Q: The target is a Bet v I/Major latex protein domain-containing protein from rosids.

Target sequence: MCVTIFTQEFNTSVSPTKLFNALILDSHNLVPKLVPQSIKSIEFIQGDGGLGSIKQTNFPEGSYFKYLKHKIDDLDADNLMCKFTLIEGGVLGDKLESISYEVKMEASGSGSGSVCKMTSHYHTKGEFVIKEGGINDGKDKALGLYKLVEEYLLANPNVYA

Starting binder sequence: GKRKEFYGLFLLLTPQEAFALRDIFVEQIIEANEDEGITEEEAEEIFEEEFERQQETLREAIQ

Predicted complex (target, then binder):
């Protein structure tokens, strides 16, 4: 088994607490609302979101993958940190055992915004090697769910206040 | 109609993650279409089309 590690940062003018509340604590409600055509539902099938909880993401009918299950490995709301692991579904199979994530949000050094640091650990099986496909993979910057939530929070300044 | 989309999963991944996992996605596409017998090249095209669809949708939603 081999481990490949990626680290990425996202900078925003949204406060760290609002960002954490939306992306981490309430994402199971918010995400299906923002992109129902892409995410059918997110629900806790075990626990209520704290340590040891299991969160299942369900994709709409017709998707290549039906679901993902993530386990909450650590949740520290006071320090705006969450660790969670993809334990079932999606890309997991005979080549990839799991993906563990650590997300930490901090106040921007120069203002009221945030820096979100995301680290992922890919646990591979057998001879499979993650293609660390060069920096060009980030040049078009898939804005991802992160940018969509940012836009929502900027347009709705009173939520998660 | 045809309902073969990765869109939700690509929304949850960063671009770097999606491309780092390209070979896994391609193999999953082939497995999901084993009755049709698609080639690796066809699966690569589907992967890239799905990723581009996600990018277009995000650009529109963020406008």
């Amino acid at each position: 088994m081999c481990v490949t590690i990626f680290t990425q940062e996202f900078n925003t003018s949204v406060s760290p607490t609002k960002l954490f509340n939306a992306l981490i604590l309430d994402s199971h409600n918010l995400v299906p609302k923002l992109v129902p055509q892409s995410i059918k539902s997110i629900e806790f099938i075990q626990g209520d979101g704290g340590l040891g909880s299991i969160k299942q993401t369900n994709f709409p009918e017709g998707s290549y993958f039906k679901y993902l299950k993530h386990k909450i490995d650590d949740l520290d709301a006071d320090n705006l940190m969450c660790k969670f692991t993809l334990i079932e579904g999606g890309v997991l199979g005979d080549k990839l055992e799991s993906i563990s994530y650590e997300v930490k949000m901090e106040a921007s050094g120069s203002g009221s915004g945030s820096v979100c640091k995301m680290t992922s650990h890919y646990h591979t099986k057998g001879e499979f090697v993650i293609k660390e496909g060069g920096i060009n993979d980030g040049k078009d910057k898939a804005l991802g769910l992160y940018k969509l939530v940012e836009e929502y929070l900027l347009a709705n300044p009173n939520v998660y206040a | 109609g045809k309902r073969k989309e990765f869109y939700g999963l690509f929304l949850l991944l960063t671009p770097q993650e999606a491309f780092a996992l390209r070979d896994i996605f391609v193999e999953q596409i082939i497995e999901a279409n084993e009755d049709e017998g698609i080639t690796e090249e066809e699966a690569e095209e589907i992967f890239e089309e799905e990723f581009e669809r996600q990018q277009e949708t995000l650009r529109e939603a963020i406008q």

A: All structures here are computed, so every effect on binding is a prediction rather than a measurement.

Q: What does E17T do in the binder's helix 2?

A: It brings a predicted gain and becomes the running best. Threonine keeps glutamate's hydrogen bond and packing with target Y122 but loses the bond to Y101. That hardly explains a gain, though a new salt bridge between binder E48 and target K139 may contribute.

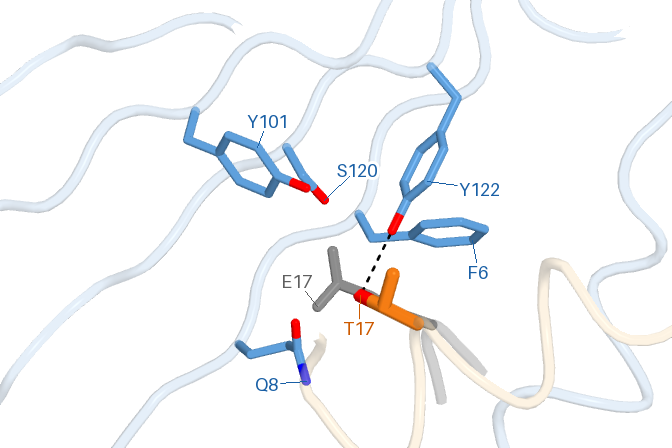
E17T near target Y101 and Y122, with the old side chain gray, the new one orange and target residues blue. Throughout, dashed lines are the polar contacts of just the one model drawn; the discussion ignores those that don't recur across predictions.

Q: What about R59L, in helix 3?

A: Predicted binding is weaker, so R59 stays. Arginine lies against target L143, whereas leucine finds no steady partner, perhaps because it is too short.

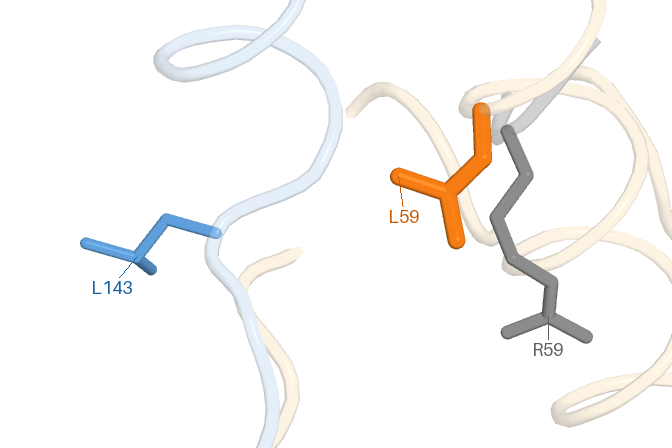
R59L beside target L143.

Q: How do L9E, T17E and Q54N fare together?

A: They are predicted to improve binding, and all enter the running best. In helix 1, E9 keeps leucine's packing on target F59 and F65, gives up L68, and hydrogen-bonds to S63 and the F65 backbone. The restored E17 bonds to target S120 and Y122, while N54 loses glutamine's bond to S38. The new polar contacts may help, but no edit is isolated.

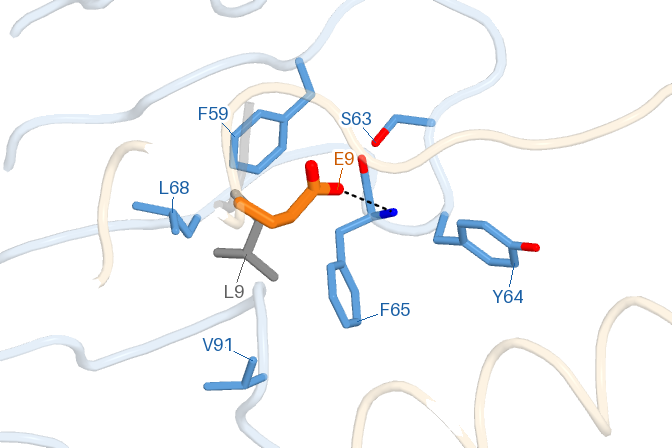
L9E among target F59, S63, F65 and L68.

Q: And L11F, F19Y and E27I?

A: The predicted effect is negative, and the set is dropped. In helix 1, the bulkier F11 reaches target V35, S38 and L148 but leaves L145. In helix 2, Y19 adds target G134, while I27 escapes the like charge of D94 at the cost of a salt bridge to K95. Either lost contact could matter.

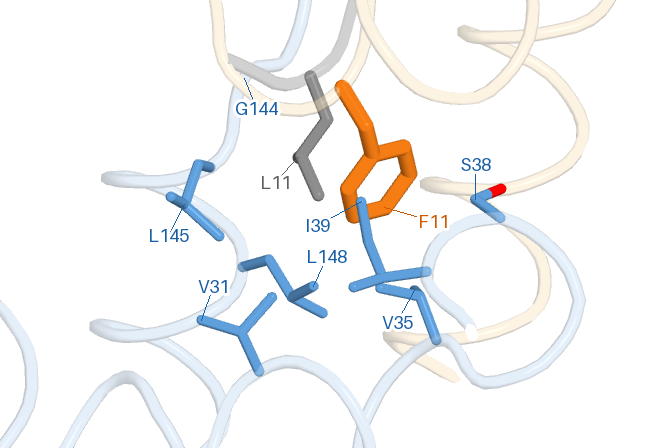
L11F among target V35, I39, L145 and L148.

Q: What follows from L11N, I24Y and E52R?

A: A large predicted loss, so none is kept. N11 trades packing on target I39 and L145 for a hydrogen bond to S38, probably a poor exchange in a greasy patch. In helix 2, Y24 keeps isoleucine's partners and adds a bond to the target's V91 backbone. Binder position 52 has no steady contact either way.

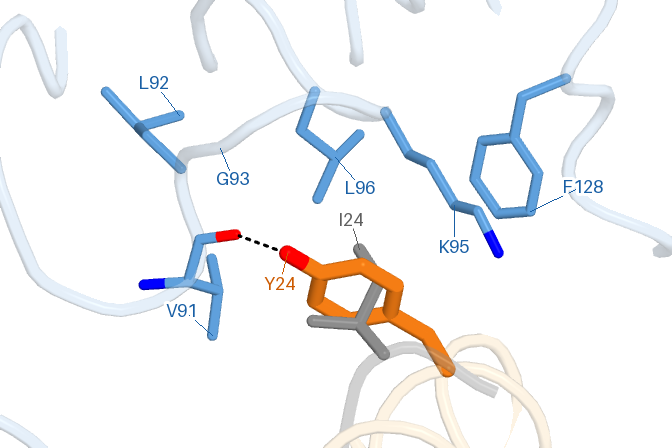
I24Y near target V91, K95, L96 and F128.

Q: What does T57I do by itself?

A: It is predicted to be tolerated, leaving the running best unchanged. Both side chains branch near the backbone, and both rest on target Q37 from helix 3.

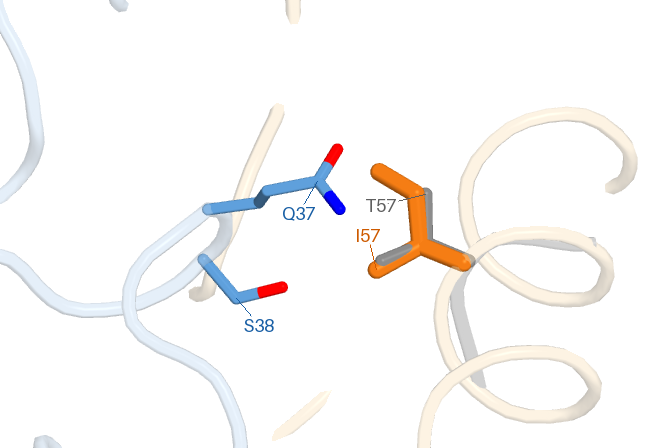
T57I beside target Q37 and S38.

Q: And T57I combined with Q28I and N33Y, both in helix 2?

A: This step is predicted to be advantageous and becomes the running best. Q28 packs on target F65, whereas I28 also covers Y64 and V91, a surface suited to a hydrophobic side chain. Y33 loses asparagine's faint touch on target Y64, and I57 stays on Q37. I28 is the likeliest contributor, though it is not tested alone.

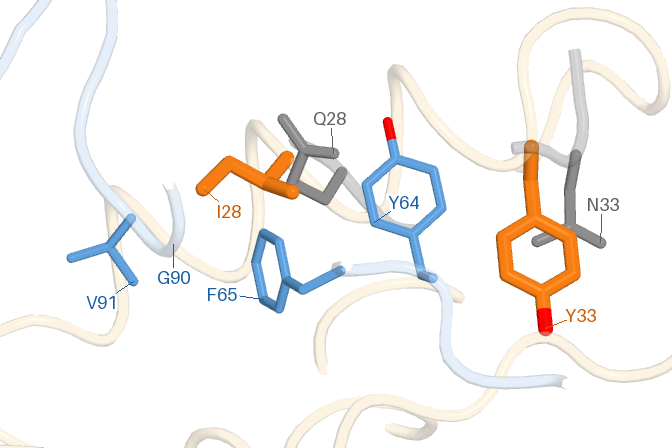
Q28I and N33Y, with target Y64, F65 and V91.

Q: What comes of E9Q, D23M and F51M?

A: Predicted binding is much weaker, and the edits are discarded. Binder E9 now packs on target F65 and V91; glutamine does likewise and adds a bond to the V91 backbone. M23 forfeits a salt bridge to target K131, and M51 in helix 3 loses the ring's packing on K139 and A142. Their effects cannot be separated here.

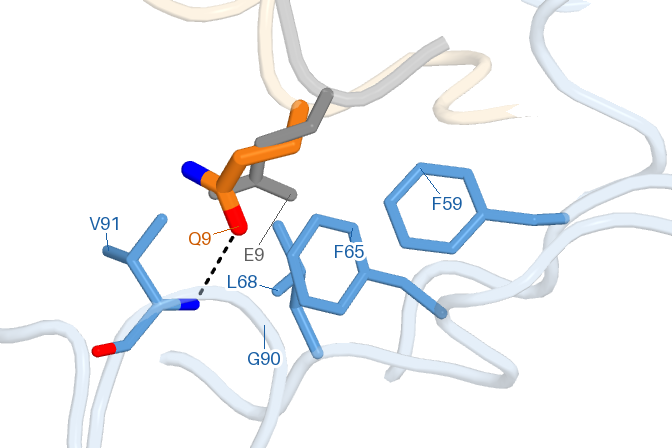
E9Q near target F65 and V91.

Q: What about D23A alone, in helix 2?

A: The predicted effect is neutral, and D23 remains. Alanine exchanges the salt bridge with target K131 for packing on F128. The bridge thus seems dispensable, which points toward the other edits in the previous step.

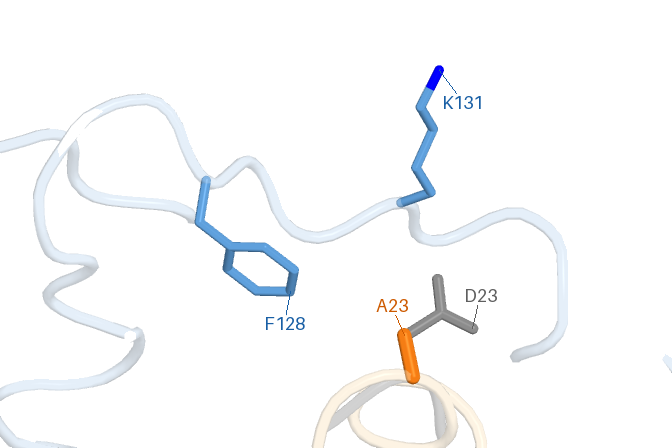
D23A near target F128 and K131.

Q: And E5A, in the binder's opening loop?

A: It is predicted to impair binding and is not kept. The backbone hydrogen bond to target Y64 survives, but packing on G62 disappears, suggesting that glutamate's side chain helps seat this loop.

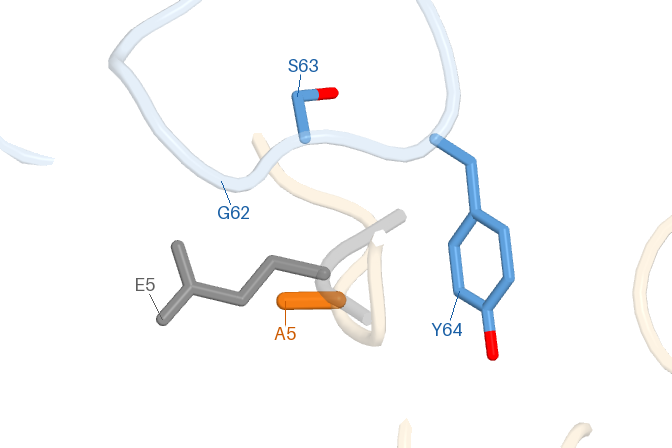
E5A beside target G62, S63 and Y64.

Q: How does A61V fare in helix 3?

A: It gives a predicted loss, so alanine stays. A61 only grazes target L34 and L148, while valine packs on V35 and L148. However, binder T14 and E17 leave target M118, and binder I28 leaves target V91. The extra bulk may shift the whole binder.

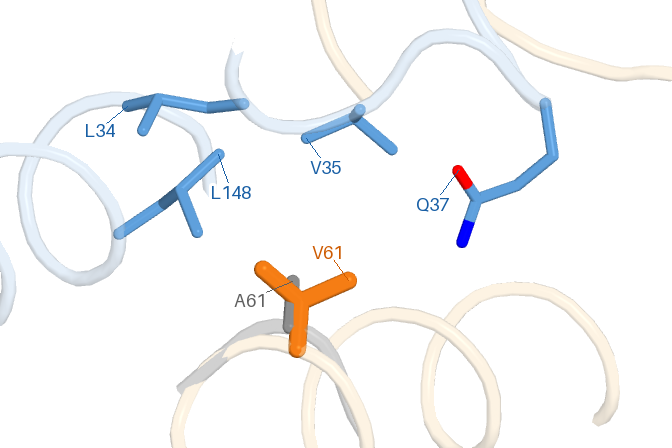
A61V near target L34, V35 and L148.

Q: What does R59M do?

A: Predicted binding is about the same, and the running best keeps arginine. Methionine holds the contact with target L143 that leucine loses, so a long, flexible side chain appears to matter more than charge.

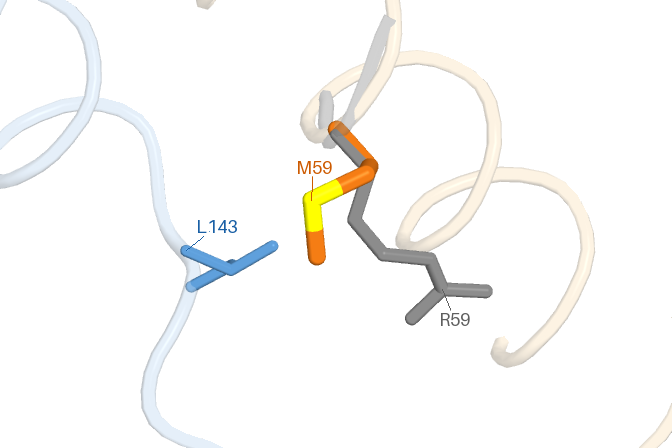
R59M beside target L143.

Q: What about F6M, P15K and Q16Y?

A: Together they are predicted to be damaging and are set aside. In the opening loop, M6 keeps target Y64 but loses F65, possibly for want of a ring. In helix 2, K15 adds target D140 to proline's contact with A142, and Y16 moves from I135 to the target's F6 and N136. No single cause stands out.

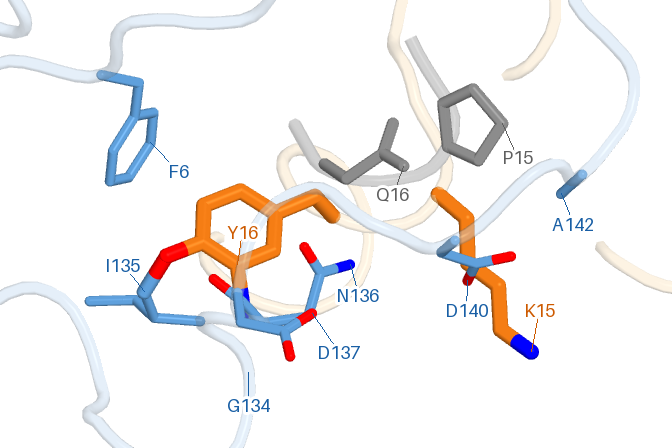
Q16Y and P15K near target F6, I135, N136, D140 and A142.

Q: And F6L, F47L and Q55M?

A: The predicted effect is strongly negative, so all are dropped. L6 also loses target F65. In helix 3, M55 loses glutamine's packing on target A142 and L143, along with a bond to the L143 backbone that methionine's side chain cannot donate. Binder position 47 has no steady target contact before or after, though it could affect the fold.

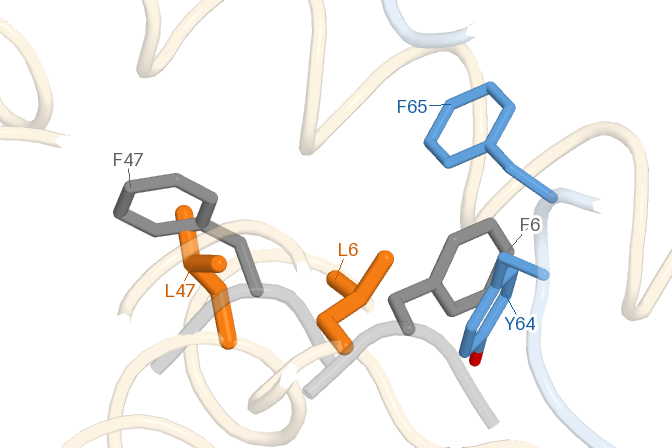
F6L and F47L, with target Y64 and F65.

Q: What happens with E5L, E9W and I57Q?

A: Binding is predicted to be much weaker, and the running best stands. L5, like alanine, loses target G62. W9 extends beyond target F65 and V91 to L68, L86 and G90, while Q57 swaps packing on Q37 for a bond to S38. Tryptophan may crowd its neighbors, since binder L12 loses target L68.

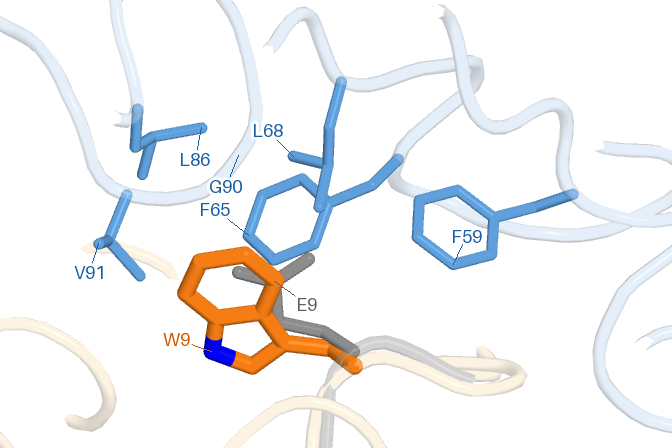
E9W among target F65, L68, L86, G90 and V91.

Q: What about E5L with G8D and L58Y?

A: This is a large predicted loss and is not carried forward. L5 packs on target Y64 but loses G62 and the backbone bond. In helix 1, D8 bonds to target S38 and S63, where glycine makes only faint contact with S38. In helix 3, Y58 leaves target L143 and gains packing and a backbone bond at L145. These larger residues may displace helix 1, as binder L11 loses target I39.

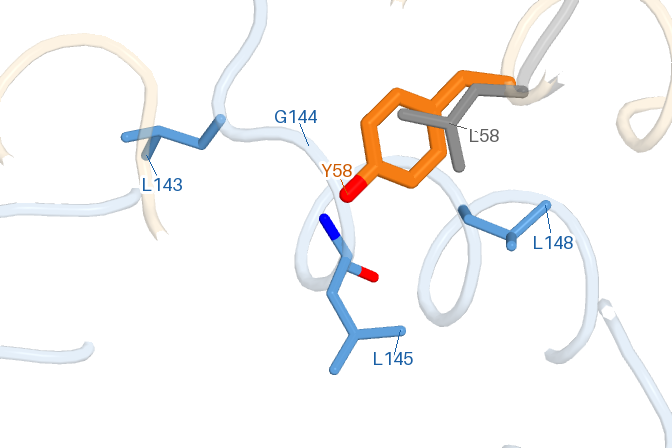
L58Y among target L143, G144, L145 and L148.

Q: What does F19Y do alone?

A: No real change in binding is predicted, and F19 stays. Either ring packs on target K139, so the hydroxyl seems to add little.

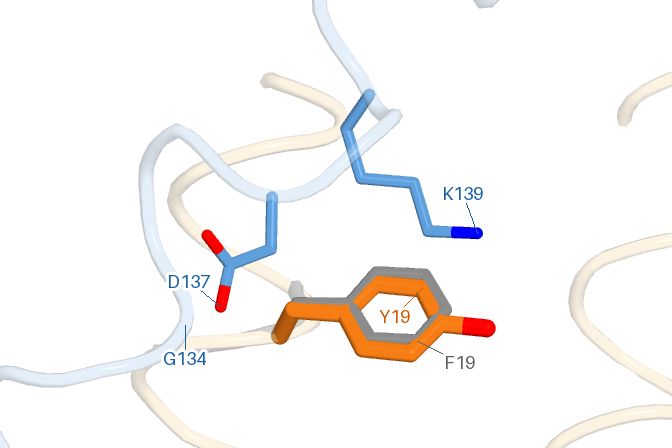
F19Y near target G134, D137 and K139.

Q: And F6Y, F19V and L21D?

A: They are predicted to impair binding severely and are left out. Binder Y6 loses target F65 and only brushes Y64, while V19 keeps K139 and adds G134. In helix 2, D21 keeps leucine's contact with target Y122 and adds a hydrogen bond. The loosened loop or the cost of burying a charge could be responsible.

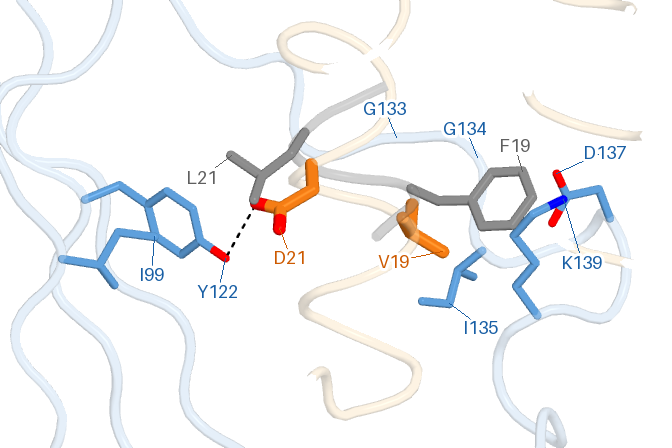
F19V and L21D near target Y122, G134 and K139.

Q: Which design is best overall?

A: The one carrying L9E, Q28I, N33Y, Q54N and T57I, with position 17 back at glutamate. Its modeled interface is confident, and its predicted binding is much stronger than the starting binder's.

Final sequence: GKRKEFYGEFLLLTPQEAFALRDIFVEIIIEAYEDEGITEEEAEEIFEEEFERNQEILREAIQ

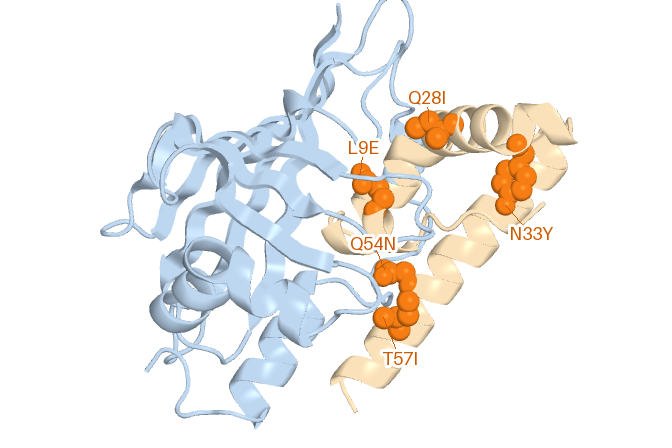
The final complex, with the target pale blue, the binder pale orange and side chains that differ from the start as orange spheres.

Q: What does this target want from a binder?

A: The predictions favor hydrophobic cover for target Y64, F65 and V91, supplied by binder F6, F25 and I28. Binder L11 and L12 sit against target I39 and its neighbors, binder L21 against target Y122, and binder I24 against target L96 and F128. In helix 3, binder F51, Q55, L58 and I62 line the target stretch from K139 to E151, with glutamine supplying a hydrogen bond to the backbone. Much of this rests on contacts and combined edits.

Single edits give firmer guidance: the predictions favor glutamate over alanine at binder position 5, a long side chain at 59 and a small one at 61. Positions 19, 23 and 57 allow some variation. Glutamate at 9 belongs to a favorable combination, and 17 accepts glutamate or threonine, both bonding to target Y122.

The predictions argue against replacing binder F6, making 11 or 21 polar, or enlarging 8, 9 or 58, although those edits appear only in combinations. Added contacts at one position often accompany weaker predicted binding when contacts elsewhere are lost.